The starting design is a nanobody (VHH) that sits with all three CDR loops against the strands and neighbouring loops of its target, a carboxypeptidase regulatory-like domain-containing protein from Planctomycetaceae.

Target sequence: MNVGVCCLFLLGCGTDSTGPERFVLSGQVLHNGQPVPAGQVILMPDTAKGNQGPGAVGTIENGRWHTDPNKGPVSGPHIAMLNGYASTEATVPGGDPPMLFTEFKTEVDVTADASDVDFDVNVKGK

Starting nanobody: QVQLQESGGGLVQPGGSLRLSCAASGFTIQFYNMSWVRQAPEKGLEWVSTIDFLDGSTYYKDSVKGRFTVSRDNAKNTLYLQMNSLKPEDAAQYYCARLRFLDRPTRDPELLLRGQGTQVTVSS

Backbone model:
Amino acid sequence: MNVGVCCLFLLGCGTDSTGPERFVLSGQVLHNGQPVPAGQVILMPDTAKGNQGPGAVGTIENGRWHTDPNKGPVSGPHIAMLNGYASTEATVPGGDPPMLFTEFKTEVDVTADASDVDFDVNVKGK
Amino acid sequence: QVQLQESGGGLVQPGGSLRLSCAASGFTIQFYNMSWVRQAPEKGLEWVSTIDFLDGSTYYKDSVKGRFTVSRDNAKNTLYLQMNSLKPEDAAQYYCARLRFLDRPTRDPELLLRGQGTQVTVSS
Repeated sequence: MNVGVCCLFLLGCGTDSTGPERFVLSGQVLHNGQPVPAGQVILMPDTAKGNQGPGAVGTIENGRWHTDPNKGPVSGPHIAMLNGYASTEATVPGGDPPMLFTEFKTEVDVTADASDVDFDVNVKGK
Repeated sequence: QVQLQESGGGLVQPGGSLRLSCAASGFTIQFYNMSWVRQAPEKGLEWVSTIDFLDGSTYYKDSVKGRFTVSRDNAKNTLYLQMNSLKPEDAAQYYCARLRFLDRPTRDPELLLRGQGTQVTVSS
């Protein structure tokens, strides 16, 4: 839970002490045109472009992804990393599910909540 | 191949220190929550510590808090556990572990991807 809320109310700032504003993102995830059944989207602030702050995570289900509750990204440029799997169930105990692709990276610029943040992963399946 | 390889275990006296390392290959540790777990003889796997990839926050089992420090070096793709003030009850096989991609939210050690482990022995 977050800190300093009462003091920030009294100071009149628009930002509380619980950390930077986080946004809610979602969108479509395709792999060579096909909906990705399962996976994750990780957003890390792009420090090479001057951004900073905590990373964010979202879950891919049935061809769509959404930021996890309270784990959305801060504003600004990010590197997005996606892992995509063919199913939700691992083929071996302790392993990942069957992979479609791993660690696909692209850029995302976060400016507001959005539901049209789409990823089209055009790489050979692995 | 996704692999985790622990090292740095050994024999120490009570009150001694060890630093465990876990080299990861086949994935980038920066993007995953990483944990240390341990198993004493005839006991189940026990969670020890976790580092959260999102903000770098660290969490510890109460009995090791203040004595153990988890950290990582993203450039070397390596997780560490600094263990100070070791006690006989810390003796165990230590494993580093990655949370499974879709395994949320669980702390069941039997479901974690982990390496072969490294043995820590504490005796006078």

Every structure and outcome here is a computed prediction, not a laboratory measurement. Numbering runs sequentially along each chain and follows no antibody scheme.

In CDR1, Thr28 hydrogen-bonds to target Glu103, partly through backbone, while Phe31 rests on target Ile42, Met44, Met81 and Lys105. In CDR2, Phe53 leans on target Ile42, and Leu54 lies along target Gly55, Ala56 and Val57, forming a backbone-to-backbone hydrogen bond with the glycine. In CDR3, Phe101 meets target Gln40 and Tyr85. Each variant changes the current lead, meaning the best nanobody so far.

The variant p.Leu54Phe + p.Arg100Lys ranks lower than the starting design. Binder Leu54 follows the target's backbone at Gly55, whereas binder Arg100 only grazes target Gly95 and Asp96. A rigid ring may fit the leucine's site poorly, but the variant cannot be placed reliably, and either change could be responsible.

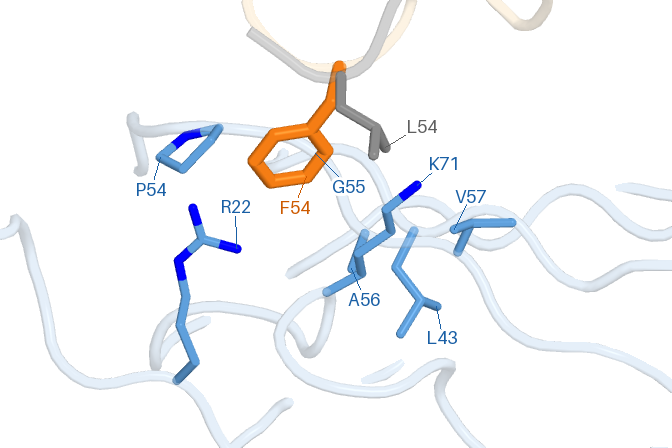
Close-up of p.Leu54Phe laid onto the earlier design's pose, with the old side chain gray, the new one orange and target residues, including Gly55, Ala56 and Val57, blue. The close-ups each come from a single predicted structure, whose polar contacts are dashed; a bond that most other predictions lack is treated as absent in the text.

With p.Tyr32Lys + p.Phe101Leu, predicted binding is reduced. The binder gives up two aromatic rings: Tyr32, which brushes target Asn83 and Glu103, and Phe101, which rests on target Gln40 and Tyr85. Leucine may offer that tyrosine less surface, though no dependable pose emerges to show it.

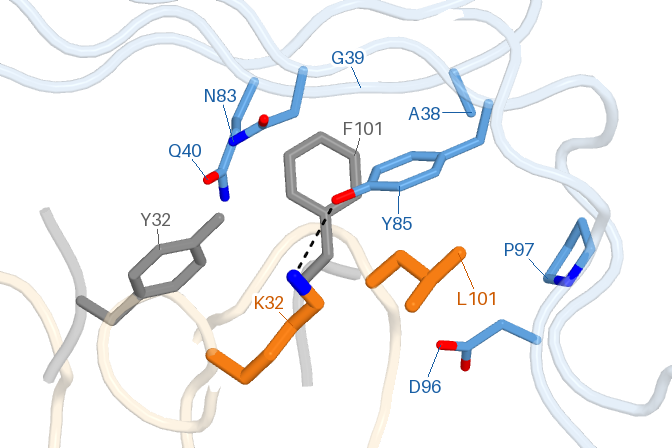
The changes p.Tyr32Lys + p.Phe101Leu, with target Gln40, Asn83, Tyr85 and Asp96.

The pair p.Tyr32Gly + p.Arg100Tyr is predicted to destabilize the complex. Both original residues touch the target only lightly, and the variant's placement is uncertain, so the contacts do not explain the result. Glycine might make CDR1 too flexible.

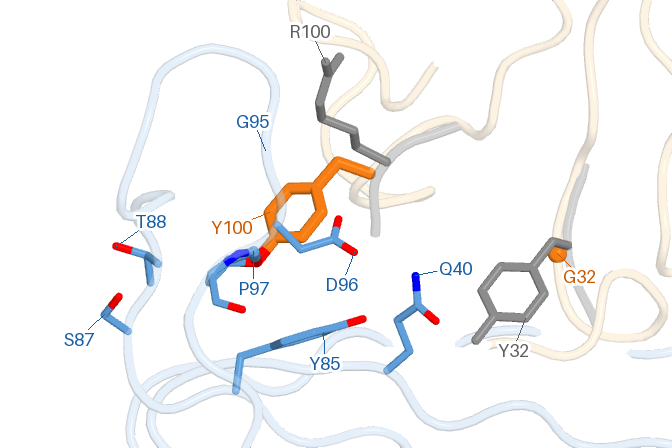
A view of p.Tyr32Gly + p.Arg100Tyr, with target Tyr85, Gly95, Asp96 and Pro97.

For p.Tyr32Thr + p.Phe53Tyr, predicted binding is essentially unchanged, and the starting design remains the current lead. Threonine shortens the side chain near target Asn83 and Glu103, while tyrosine adds a hydroxyl to the ring that meets target Ile42. Where the new side chains settle is unresolved.

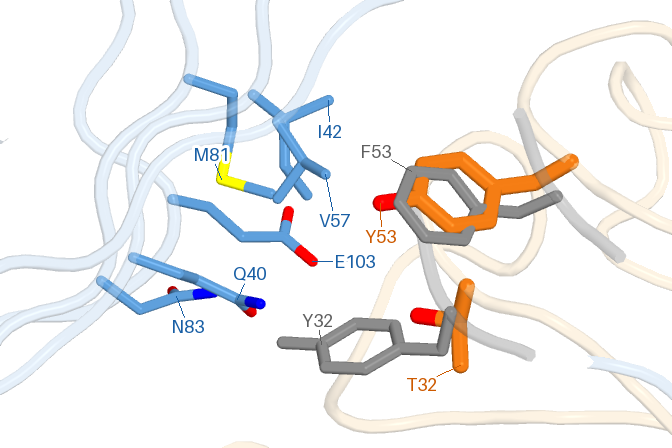
The changes p.Tyr32Thr + p.Phe53Tyr, with target Ile42, Val57, Asn83 and Glu103.

The variant p.Leu54Glu + p.Arg100Thr ranks about level with the current lead and is not kept. Binder Glu54 preserves the backbone bond to target Gly55 and contact with Val57, loses Ala56, and forms a salt bridge with target Lys71. Binder Thr100 settles against target Asp96, and binder Leu111 gains target Gly94. The new contacts bring no net benefit, perhaps because pairing charges means stripping water from them.

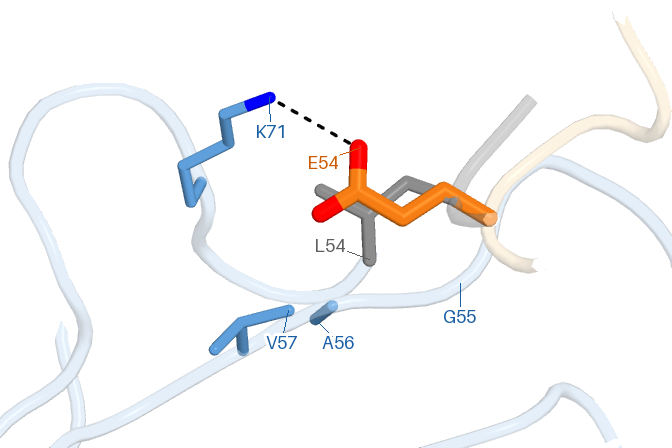
Close-up of p.Leu54Glu, with target Gly55, Ala56, Val57 and Lys71.

With p.Phe31Tyr + p.Phe53Pro, predicted binding is improved, and both changes enter the current lead. Binder Tyr31 keeps an aromatic ring on target Met44, Met81 and Lys105, while binder Pro53 just skims Met44. Neither now presses on target Ile42, so added contact at these positions does not explain the gain. Proline may hold CDR2 in a useful shape, but its effect cannot be separated from the tyrosine's.

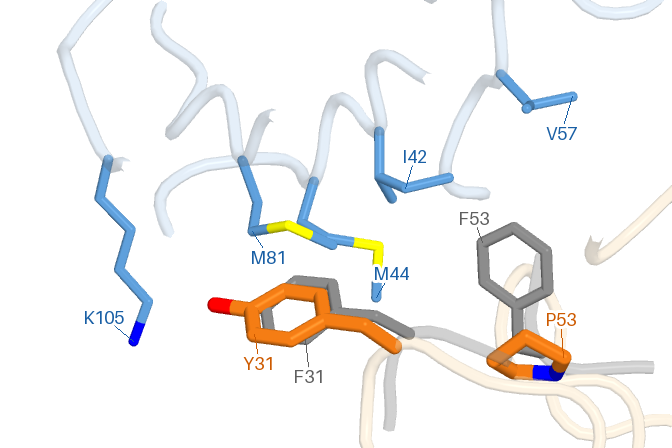
The changes p.Phe31Tyr + p.Phe53Pro, with target Ile42, Met44, Met81 and Lys105.

The variant p.Tyr31Ile + p.Arg98Tyr ranks far lower than this new lead. It removes the ring lying on target Met44, Met81 and Lys105, together with the positive charge that pairs binder Arg98 with target Asp96. Either loss could plausibly be costly, and the variant has no trustworthy pose to distinguish them.

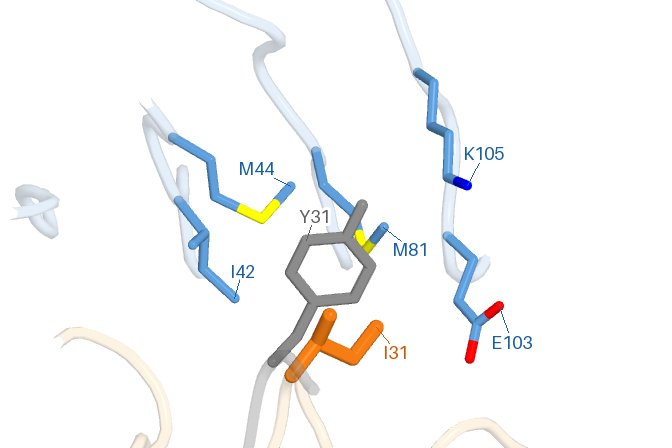
A view of p.Tyr31Ile, with target Ile42, Met44, Met81 and Lys105.

The pair p.Phe27Leu + p.Arg104Trp is predicted to stabilize the complex and is carried forward. Binder Leu27 grazes target Glu103 just as phenylalanine does. Binder Arg104 has a faint contact with target Thr59, whereas Trp104 has no consistent partner. These local contacts leave the improvement unexplained, but the nanobody shifts on the target, suggesting an indirect effect.

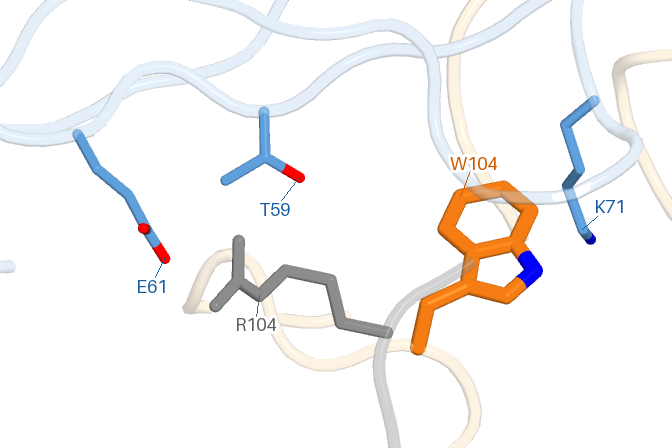
Close-up of p.Arg104Trp, with target Thr59, Glu61 and Lys71.

With p.Tyr32Phe + p.Arg100Ser, predicted binding is sharply reduced. In the current lead, binder Tyr32 now hydrogen-bonds to target Asn83 and Glu103 and rests against the latter, while binder Arg100 lies on target Gly95. Phenylalanine lacks the hydroxyl for such bonds, and serine lacks arginine's reach. Both losses may matter, although the variant's own contacts are uncertain.

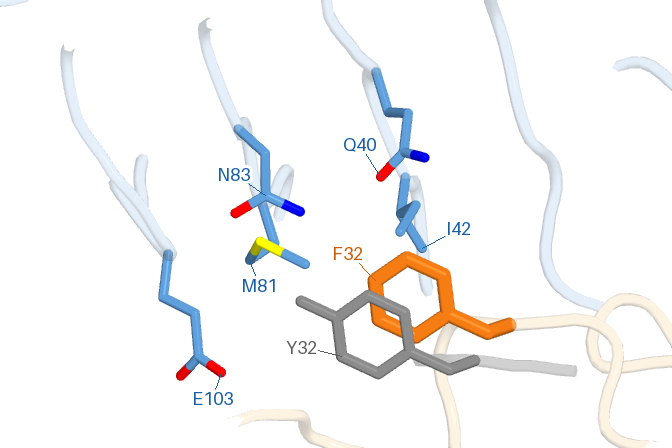
The change p.Tyr32Phe, with target Met81, Asn83 and Glu103.

The variant p.Leu27Gln + p.Tyr32Leu ranks much lower and finds no reliable placement. Binder Leu27 makes only glancing contact with target Glu103, so the more obvious loss is at position 32, where a leucine side chain cannot hydrogen-bond to target Asn83 or Glu103. The polar glutamine could also disturb CDR1.

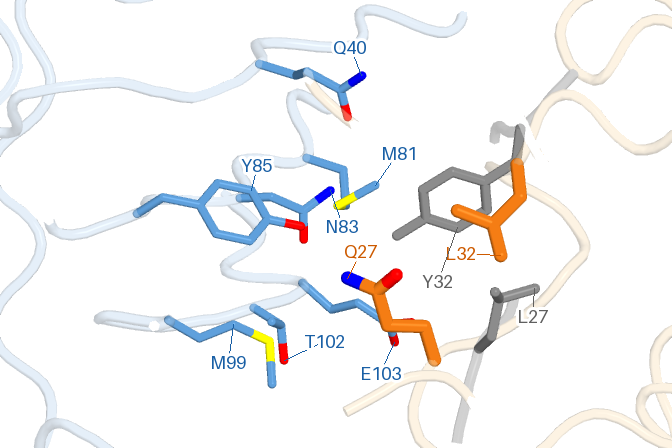
A view of p.Leu27Gln + p.Tyr32Leu, with target Asn83, Thr102 and Glu103.

Together, p.Leu54Phe + p.Phe101Gln are predicted to destabilize the complex greatly. Binder Phe101 has no lasting target contact in the current lead, whereas Leu54 still lines target Gly55, Ala56 and Val57. That again points to a ring being awkward at position 54, though the change is not isolated and the new pose is unresolved.

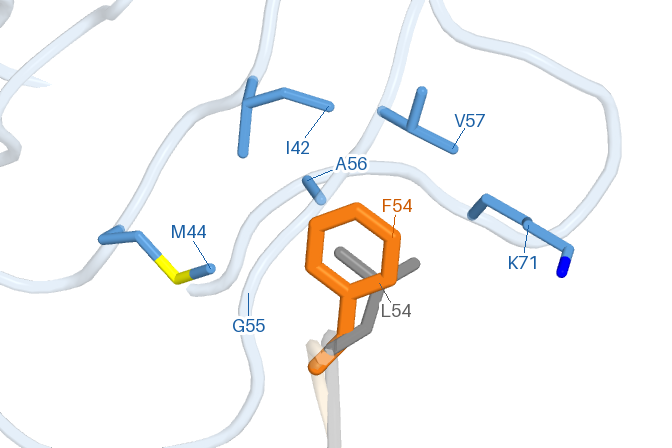
The change p.Leu54Phe laid onto the earlier design's pose, with target Gly55, Ala56 and Val57.

For p.Tyr32Asn + p.Arg100Lys, predicted binding is strongly reduced. Asparagine can form hydrogen bonds but may be too short to reach target Asn83 and Glu103. Lysine keeps arginine's charge but lacks its flat end group, which may suit the backbone at target Gly95. Without a dependable pose, both ideas remain tentative.

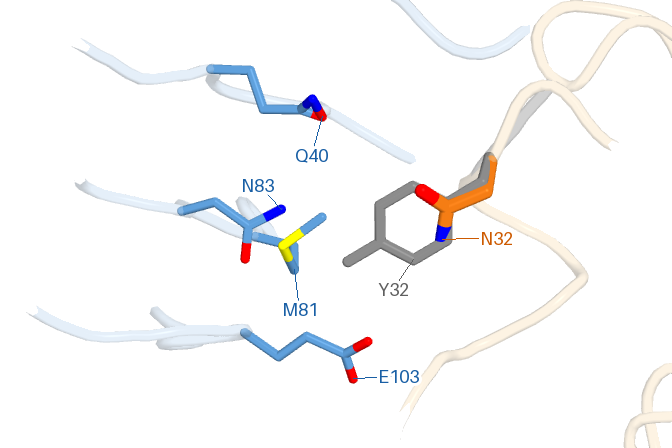
The change p.Tyr32Asn laid onto the earlier design's pose, with target Gln40, Met81, Asn83 and Glu103.

The pair p.Tyr32Phe + p.Arg100Tyr ranks far lower, with no clear binding arrangement. The hydroxyl facing target Asn83 and Glu103 is gone again, as is the arginine on target Gly95. Binder Phe32 thus fares poorly with either a small or a large residue at 100, which fits a role for the hydroxyl, the arginine or both.

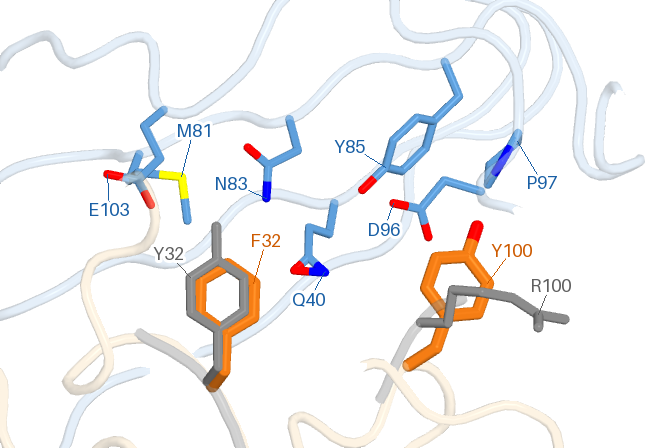
The changes p.Tyr32Phe + p.Arg100Tyr laid onto the earlier design's pose, with target Asn83, Tyr85, Asp96 and Glu103.

With p.Thr28Ser + p.Leu99Pro, predicted binding is greatly improved, and the variant becomes the current lead. Binder Ser28 keeps threonine's hydrogen bonds to target Glu103, and binder position 99 has no persistent target contact before or after. However, the pose moves: binder Phe101 gains a backbone hydrogen bond to target Asp96, and binder Leu102 reaches target Ala90. Proline may shape CDR3 to fit this target loop, though the serine could contribute too.

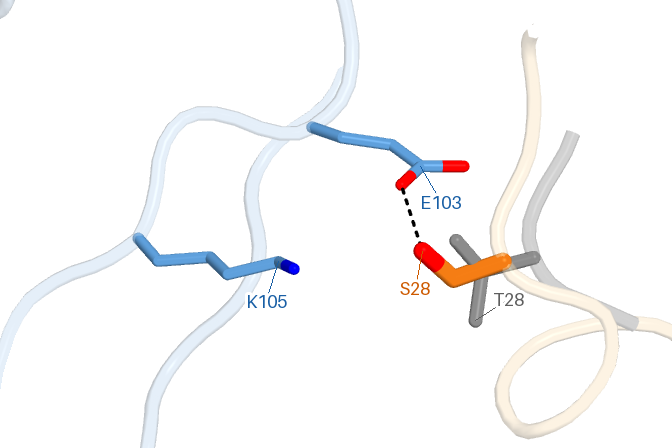
Close-up of p.Thr28Ser, with target Glu103 and Lys105.

The variant p.Pro53Val + p.Phe101Asn is predicted to destabilize the complex severely. Valine, like proline, only skims target Met44. Binder Phe101 nestles among target Tyr85, Asp96, Pro97 and Met99, with backbone hydrogen bonds to Tyr85 and Asp96. Its replacement touches and hydrogen-bonds to target Gln40 and Tyr85 but loses the other partners, and binder Tyr31 loses a contact it had regained with target Ile42. Polar bonds seem a poor exchange for broad aromatic packing, although removing the proline may also matter.

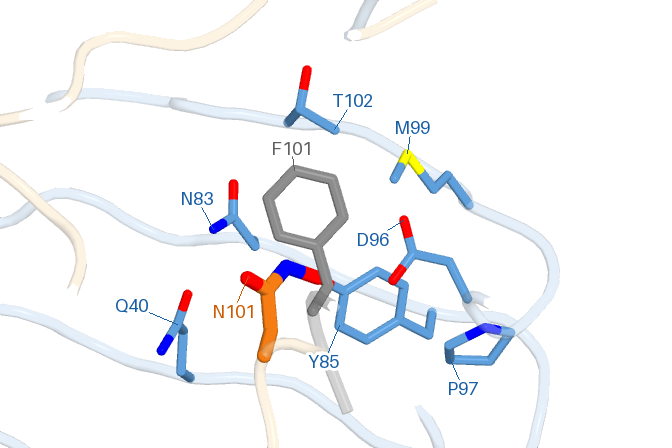
A view of p.Phe101Asn, with target Gln40, Tyr85, Asp96, Pro97 and Met99.

Restoring two starting residues, p.Leu27Phe + p.Pro53Phe ranks much lower than the current lead. Binder position 27 brushes target Glu103 either way. Binder Phe53 trades proline's light touch on target Met44 for packing against Ile42, while its neighbour Leu54 loses target Val57. The bulky ring may displace CDR2, but position 27 could share responsibility.

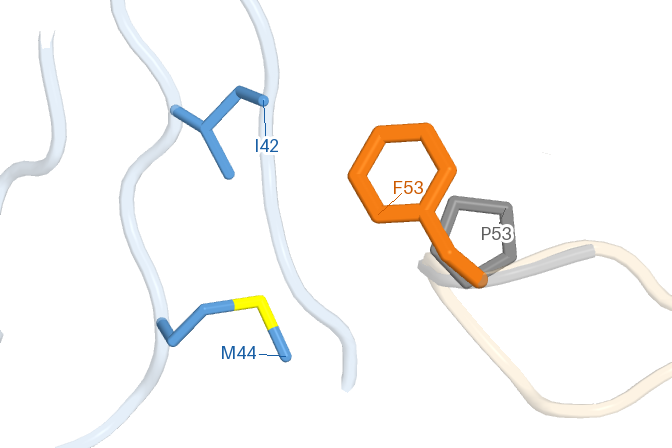
Close-up of p.Pro53Phe, with target Ile42 and Met44.

The best design overall is therefore p.Phe27Leu + p.Thr28Ser + p.Phe31Tyr + p.Phe53Pro + p.Leu99Pro + p.Arg104Trp. It ranks far higher than the start, and its interface is predicted with confidence.

Final nanobody: QVQLQESGGGLVQPGGSLRLSCAASGLSIQYYNMSWVRQAPEKGLEWVSTIDPLDGSTYYKDSVKGRFTVSRDNAKNTLYLQMNSLKPEDAAQYYCARPRFLDWPTRDPELLLRGQGTQVTVSS

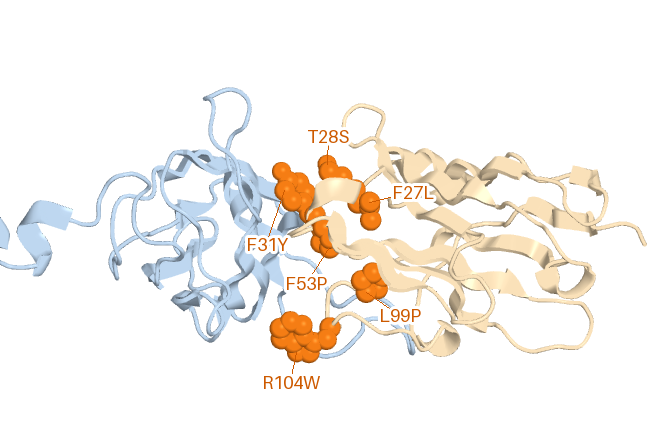
The whole final complex, with the target pale blue, the binder pale orange and the side chains that differ from the start as orange spheres.

On this target's strands, the predictions favor a CDR1 that combines rings and hydroxyls: a small hydroxyl-bearing residue at 28 for target Glu103, an aromatic at 31 over target Ile42, Met44, Met81 and Lys105, and tyrosine at 32 bridging target Asn83 and Glu103. In CDR2, they favor leucine at 54, with its backbone bonded to target Gly55, though glutamate is tolerated in one early pairing.

Against the target's long loop, they favor a CDR3 that offers both charge and nonpolar surface. Binder Arg98 pairs with target Asp96, and binder Arg100 lies on target Gly94 and Gly95. Binder Phe101 covers target Tyr85, Asp96, Pro97 and Met99, while binder Leu102 meets target Thr88, Ala90 and Pro97. Prolines at binder positions 53 and 99 accompany gains despite little or no contact, perhaps by shaping the loops.

Because every change is tested in a pair, the cautions are inferences. The predictions argue against phenylalanine at binder position 54, against replacing Pro53, Arg98 or Phe101, and against removing Tyr32 or Arg100 once they engage the target, even though each can be replaced without clear cost in an early variant.